# Side-chain swaps in a nanobody against prefoldin subunit alpha

The surface of prefoldin subunit alpha covered by this nanobody centred on an exposed β-strand, flanked by helices and an acidic patch, and extended toward the C-terminal tail. The binder's CDR3 paired with the strand through backbone hydrogen bonds, CDR1 reached the acidic patch, and CDR2 lay against the helix leading into the tail.

Target sequence: MKAVYHASLANGSKAEELLKKDDQVSRGSITLVLASSLGIKEAGYFIIVDADENVLAKADQLLQDVAKRYEQGQEVLNKLQEQEQKAMEGFGSILG

Starting nanobody: EVQLLESGGGEVQPGGSLRLSCAASGFSISRAIMSWYRQAPGKQREWVSTILREGNTAYAESVKGRFTISRDNAKNTLYLQMSSLRAEDTAVYYCAALKFYRFGRNLGRPESYDYWGQGTLVTVKP

Here is the predicted structure of the unmutated complex.
Amino acid sequence: MKAVYHASLANGSKAEELLKKDDQVSRGSITLVLASSLGIKEAGYFIIVDADENVLAKADQLLQDVAKRYEQGQEVLNKLQEQEQKAMEGFGSILG
Amino acid sequence: EVQLLESGGGEVQPGGSLRLSCAASGFSISRAIMSWYRQAPGKQREWVSTILREGNTAYAESVKGRFTISRDNAKNTLYLQMSSLRAEDTAVYYCAALKFYRFGRNLGRPESYDYWGQGTLVTVKP
Repeated sequence: MKAVYHASLANGSKAEELLKKDDQVSRGSITLVLASSLGIKEAGYFIIVDADENVLAKADQLLQDVAKRYEQGQEVLNKLQEQEQKAMEGFGSILG
Repeated sequence: EVQLLESGGGEVQPGGSLRLSCAASGFSISRAIMSWYRQAPGKQREWVSTILREGNTAYAESVKGRFTISRDNAKNTLYLQMSSLRAEDTAVYYCAALKFYRFGRNLGRPESYDYWGQGTLVTVKP
């Protein structure tokens, strides 16, 4: 399961640290992305947590003061997947 | 605590095959970007292959068609199937994991990865 959160520029690092310090949530995947880097007209960061549903409930609690679930989270996930694919295509040209 | 433990290295004749394993604990490999690197004596660590969280794979040009990266999510284990091995493939092979992805990182750079295994030696005889 993936959850997408939106945080202000000031709170992005705080959100990441809260998640990384938790034993349950840190077993999942955590992605931090600047919203403008995805071409999404929002200030701040998106935080994506990929974990089991019970762990995502914990992530909600940890982030309640620094971020909110983003209603258009699927758009963020789609754009992130596109950018990860582009990074893979660039391995040969950048590395070699 | 996150741990990565490589195994399956050894000596092999030119043209031979080996399958490397990387057993992961403390996280799910299906939720991480996983890579193989190698380091020959006196050389810098070289990117070999990556598997993305969604399953897409990429390979260094020097190993395309000969090496296959894969994973078994139930066993939480990453694999590198190596075939048509050559003397220049002799190296210590490392497993690397990226769980805390900051978007925009170059996935071909070793500095991008959060955790590393201790390595397993592959020697291809002359």

Every structure and outcome described here was computed, and none came from a binding measurement. Residues were numbered sequentially along each chain, without an antibody numbering scheme. Each design made one swap in the best binder so far, called the incumbent, and was compared with it.

## Design 1: p.Ser112Asn

The swap p.Ser112Asn in CDR3 improved predicted binding, and this design became the incumbent. Neither the serine nor the longer, amide-bearing asparagine kept a consistent contact with the target, so the contacts did not explain the gain.

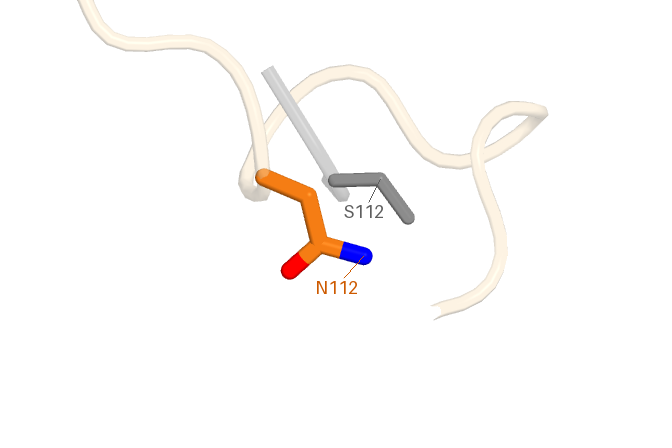
Close-up of p.Ser112Asn, with the old side chain gray and the new one orange; target residues, blue in close-ups, were too distant to be drawn. Only one of the repeated predictions is pictured each time, with dashes for its possible hydrogen bonds; a bond that most other predictions lack is treated as absent in the text.

## Design 2: p.Gly108Trp

With p.Gly108Trp, also in CDR3, predicted binding was essentially unchanged. Glycine had only grazed the target's Leu95, whereas tryptophan rested against Ser93 and Ile94 in the same tail. Covering more of the target brought no evident benefit, and glycine stayed.

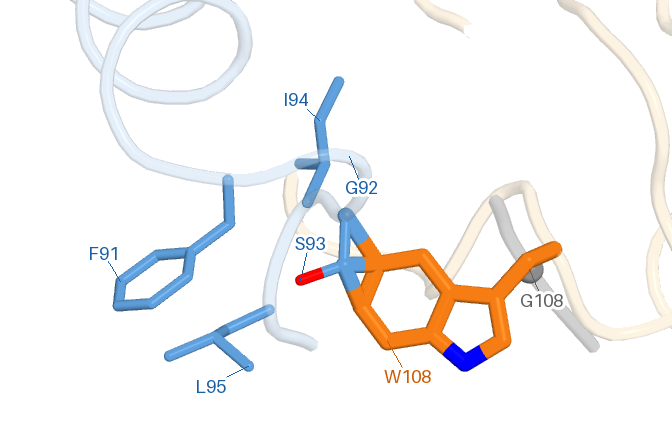
The swap p.Gly108Trp beside target residues Phe91 through Leu95.

## Design 3: p.Phe103Ile

The CDR3 swap p.Phe103Ile was expected to reduce affinity greatly. Phenylalanine had formed a backbone hydrogen bond with the target's Leu32 while nestling among its Val33, Ser37, Leu38, Leu80 and Gln83. The variant could not be placed reliably on the target. Isoleucine is also hydrophobic, but its shorter, β-branched shape probably could not fill the space occupied by the flat ring.

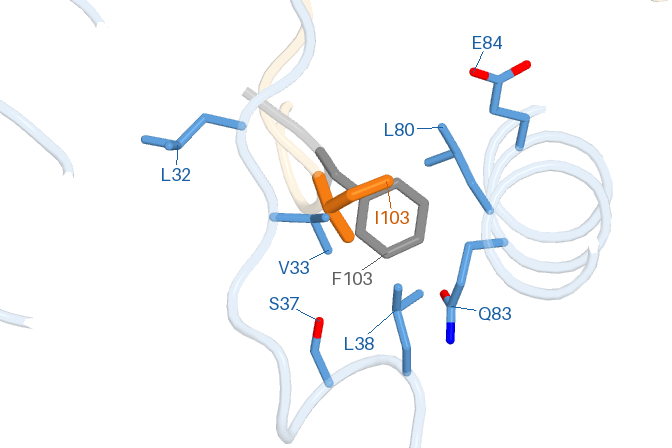
The swap p.Phe103Ile among target residues including Val33, Leu38, Leu80 and Gln83.

## Design 4: p.Arg31Gly

In CDR1, p.Arg31Gly sharply reduced predicted binding. Arginine had formed salt bridges with the target's Asp50 and Asp52, lain against its Ala51, and made a backbone hydrogen bond to its Ser29. With glycine, no dependable arrangement of the complex emerged. Loss of the charge pairing was a likely cause, perhaps compounded by a more flexible loop.

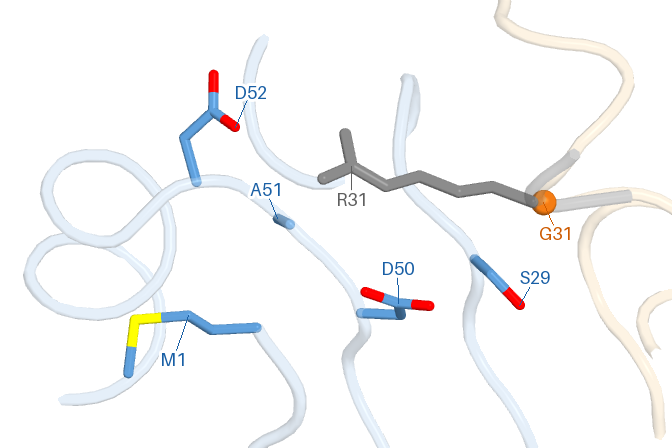
The swap p.Arg31Gly near the target's Ser29, Asp50, Ala51 and Asp52.

## Design 5: p.Arg31Asp

At the same position, p.Arg31Asp was far inferior by the score, and the binder's placement was again uncertain. Aspartate put a short, negative side chain where arginine had paired with the target's Asp50 and Asp52. This presumably removed the attraction to the acidic patch and may have added repulsion.

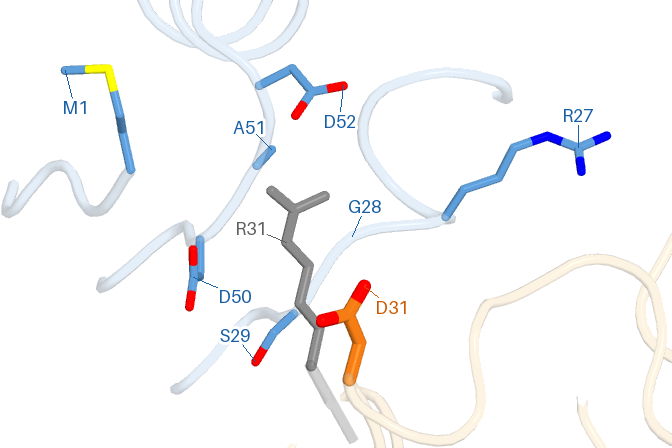
The swap p.Arg31Asp with target residues including Arg27, Ser29, Asp50 and Asp52.

## Design 6: p.Phe103Leu

Predicted binding was reduced by p.Phe103Leu. Leucine preserved the backbone bond to the target's Leu32 and still met its Val33, Leu38 and Gln83, but no longer reached Ser37 or Leu80. A contact gained between binder Tyr101 and target Glu84 did not compensate. Leucine, which branches farther from the backbone, seemed to fit better than isoleucine while still filling the site less completely than phenylalanine.

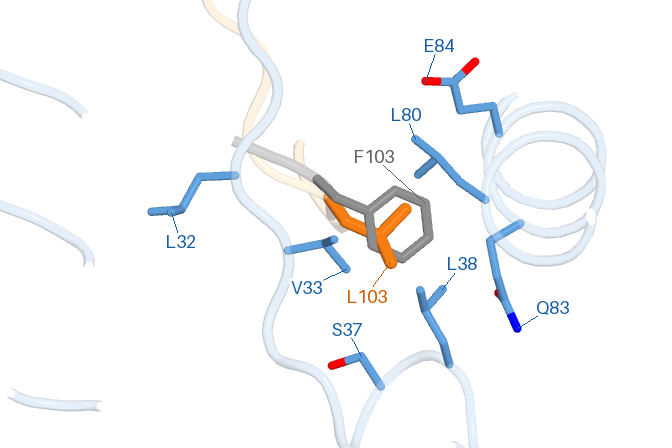
The swap p.Phe103Leu amid the target's Val33, Ser37, Leu38, Leu80 and Gln83.

## Design 7: p.Gly108Arg

The swap p.Gly108Arg left predicted binding about the same, so the incumbent stood. Glycine's faint contact with the target's Leu95 disappeared, and arginine found no lasting partner. The binder's framework residue Trp47 also lost touch with Leu95, at little apparent cost.

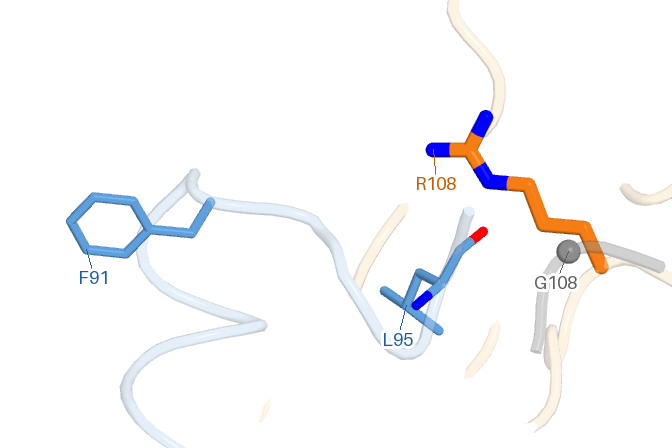
The swap p.Gly108Arg near target residues Phe91 and Leu95.

## Design 8: p.Phe103Met

The design carrying p.Phe103Met was inferior by the score. Methionine retained the backbone bond to the target's Leu32 and contacts with its Val33, Leu38, Leu80 and Gln83, but missed Ser37. Elsewhere, binder Trp47 parted from target Leu95. A flexible chain could thus reach most of the same neighbours, yet apparently could not substitute for a broad, rigid ring.

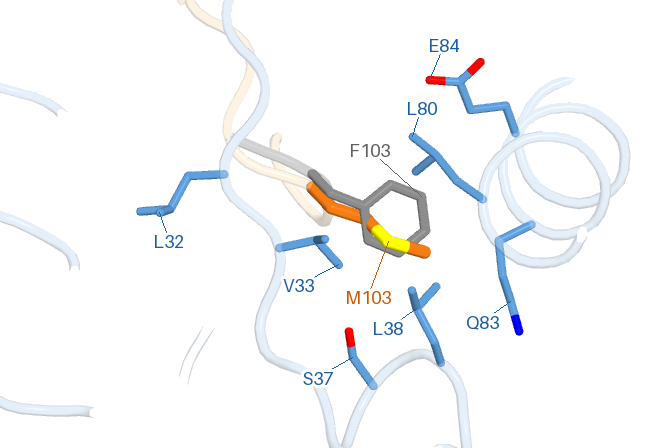
The swap p.Phe103Met with the target's Leu32, Val33, Ser37, Leu38 and Leu80.

## Design 9: p.Arg102Ser

A large reduction in affinity was expected from p.Arg102Ser in CDR3. Arginine had both formed a salt bridge with the target's Glu16 and leaned on its Leu32. The variant yielded no trustworthy model of the complex, plausibly because serine offered neither the charge for the first interaction nor the length for the second.

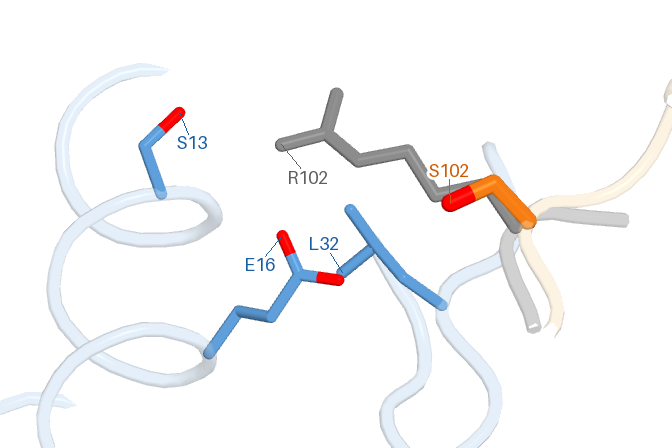
The swap p.Arg102Ser beside target residues Ser13, Glu16 and Leu32.

## Design 10: p.Lys99Leu

The CDR3 swap p.Lys99Leu was expected to enhance affinity, and it joined Asn112 in the incumbent. Lysine had donated a hydrogen bond to the backbone of the target's Ser26 and lain against its Arg27. Leucine gave up both contacts, keeping only the backbone bond to target Ile30.

The contacts alone did not account for the gain. Removing a positive charge beside Arg27 may have helped, or a nonpolar side chain may have been easier to shield from water at the interface.

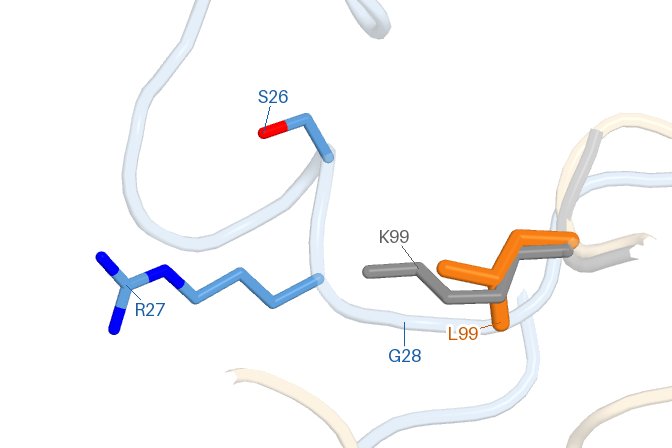
The swap p.Lys99Leu next to the target's Ser26, Arg27 and Gly28.

## Design 11: p.Leu99Asp

With p.Leu99Asp, predicted binding was greatly reduced. Leucine had maintained the backbone bond to the target's Ile30, whereas the aspartate variant had no well-defined position on the target. If avoiding repulsion from target Arg27 had been all that mattered, a negative charge should have helped. The result suggested instead that this position preferred an uncharged, hydrophobic residue.

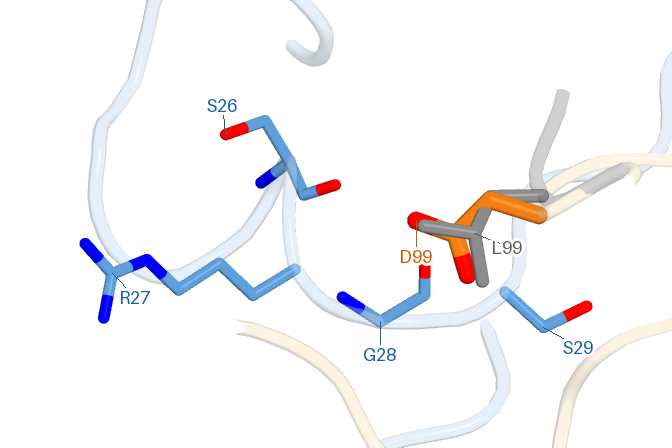
The p.Leu99Asp variant laid onto the earlier design's pose, with target residues Ser26 through Ser29.

## Design 12: p.Phe100Ile

One position along CDR3, p.Phe100Ile reduced predicted binding. Phenylalanine had touched the target's Lys20, Ser26 and Ile30, and isoleucine no longer reached Ser26. In addition, binder Asn56 lost its hydrogen bond to target Gln85, and binder Phe103 exchanged contact with target Leu38 for Glu84. The smaller side chain probably fitted less well and let the interface shift.

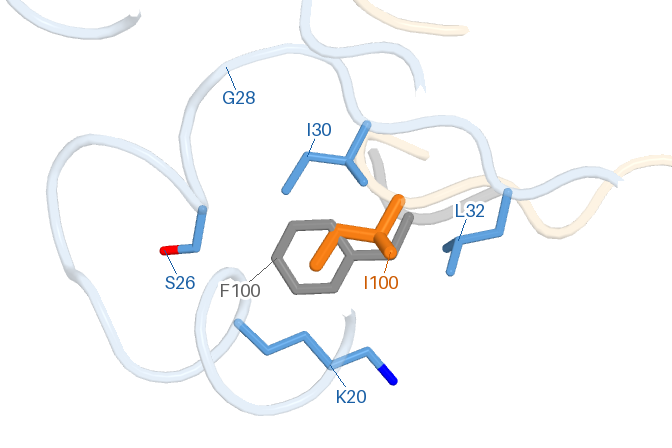
The swap p.Phe100Ile among target residues including Lys20, Ser26 and Ile30.

## Design 13: p.Thr50Glu

In CDR2, p.Thr50Glu gave a design far inferior by the score. The incumbent's threonine only brushed the target's Met88, yet with glutamate the complex could not be modelled with confidence. The likely difficulty was a longer, charged side chain facing the target's hydrophobic Met88 and nearby Phe91. Light contact had not meant that any residue would do.

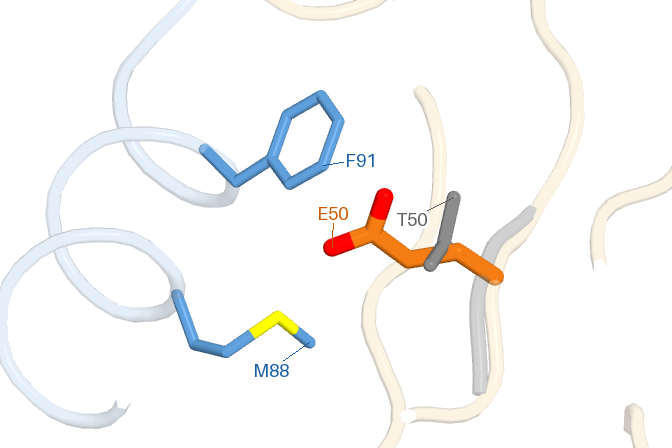
The p.Thr50Glu variant superimposed on the earlier design's pose, beside the target's Met88 and Phe91.

## Design 14: p.Phe100Trp

The swap p.Phe100Trp was expected to reduce affinity. Tryptophan kept the contacts with the target's Lys20, Ser26 and Ile30, added its Glu16 and Leu19, and hydrogen-bonded to the Ser26 backbone. These additions did not explain the decline. Together with the isoleucine result, it suggested a site matched to phenylalanine's size and shape.

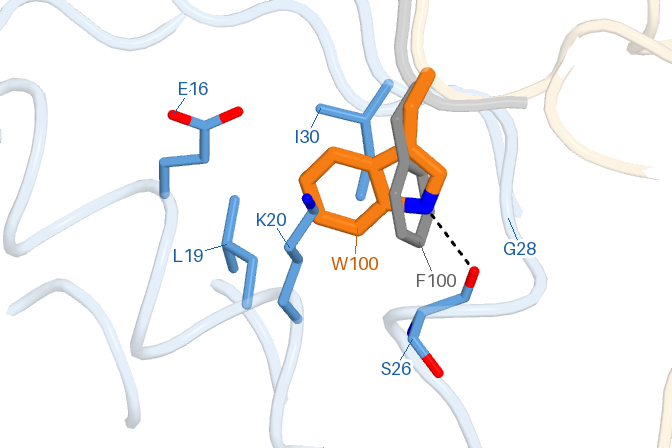
The swap p.Phe100Trp with the target's Glu16, Leu19, Lys20, Ser26 and Ile30.

## Design 15: p.Gly108Arg

Made again, now in an incumbent carrying Leu99, p.Gly108Arg improved predicted binding and was carried forward. Glycine had no persistent target contact in this background, but arginine settled against the target's Leu95. Binder Leu107 also gained a backbone hydrogen bond with target Ile94, and binder Asn56 met target Met88.

Arginine formed no salt bridge, so its long aliphatic stem may have helped to steady the tail. Since the same swap had been neutral in design 7, its value appeared to depend on the surrounding sequence.

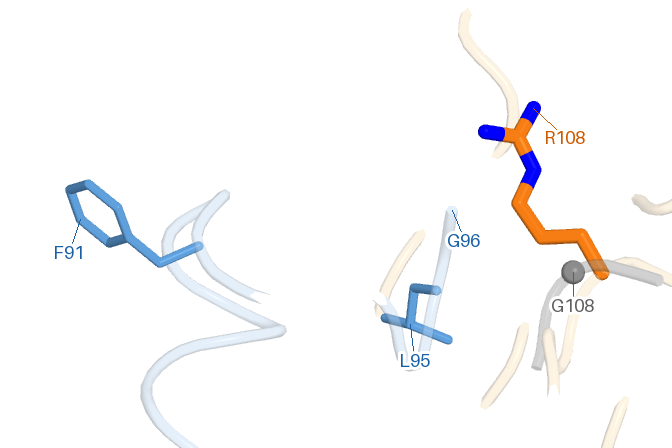
The swap p.Gly108Arg alongside target residues Phe91, Leu95 and Gly96.

## Design 16: p.Arg31Asn

Predicted binding was much reduced by p.Arg31Asn. Asparagine gave up the salt bridges to the target's Asp50 and Asp52, instead hydrogen-bonding to its Arg27 backbone and touching its Gly28 and Ser29. Binder Glu54 also lost its salt bridge to target Lys2.

The binder gained hydrogen bonds from Gly26 to target Arg27 and from Arg53 to target Ile30, and its Ala58 reached target Phe91. These apparently could not replace the charge pairing at the acidic patch, consistent with the glycine and aspartate results.

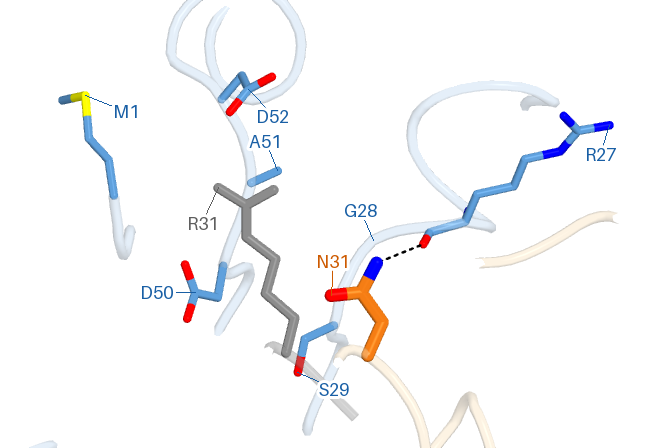
The swap p.Arg31Asn near the target's Arg27, Gly28, Ser29, Asp50 and Asp52.

## The final design

The best of the series was design 15, which combined p.Ser112Asn, p.Lys99Leu and p.Gly108Arg. It was far superior to the starting nanobody by the score, although its interface was predicted with only moderate confidence.

Final nanobody: EVQLLESGGGEVQPGGSLRLSCAASGFSISRAIMSWYRQAPGKQREWVSTILREGNTAYAESVKGRFTISRDNAKNTLYLQMSSLRAEDTAVYYCAALLFYRFGRNLRRPENYDYWGQGTLVTVKP

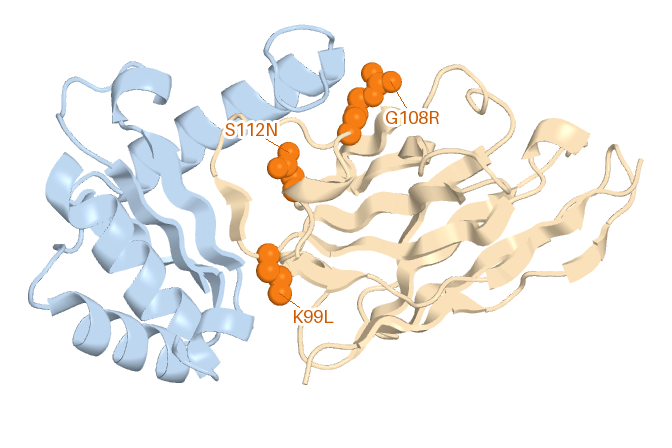
The whole final complex, with the target pale blue, the binder pale orange and the side chains that differed from the start as orange spheres.

## What the target wanted from a binder

The predictions favored a CDR3 whose backbone paired with the target strand at Ile30 and Leu32, supported by phenylalanines at binder positions 100 and 103. Aliphatic replacements were inferior at both, as was the larger tryptophan at 100. They also favored long, positive side chains opposite the target's acids, with binder Arg31 facing Asp50 and Asp52 and binder Arg102 facing Glu16. In CDR2, Arg53 and Glu54 formed salt bridges with target Glu84 and Lys2, respectively, but were never varied.

Leucine was preferred to either charged residue tried at binder position 99. Binder Arg108 helped only in the background containing Leu99, and Asn112 helped without a visible contact. The changes to avoid, by these predictions, were removing the arginines at 31 and 102, reshaping the two phenylalanines, and placing an acidic side chain at binder position 31, 50 or 99.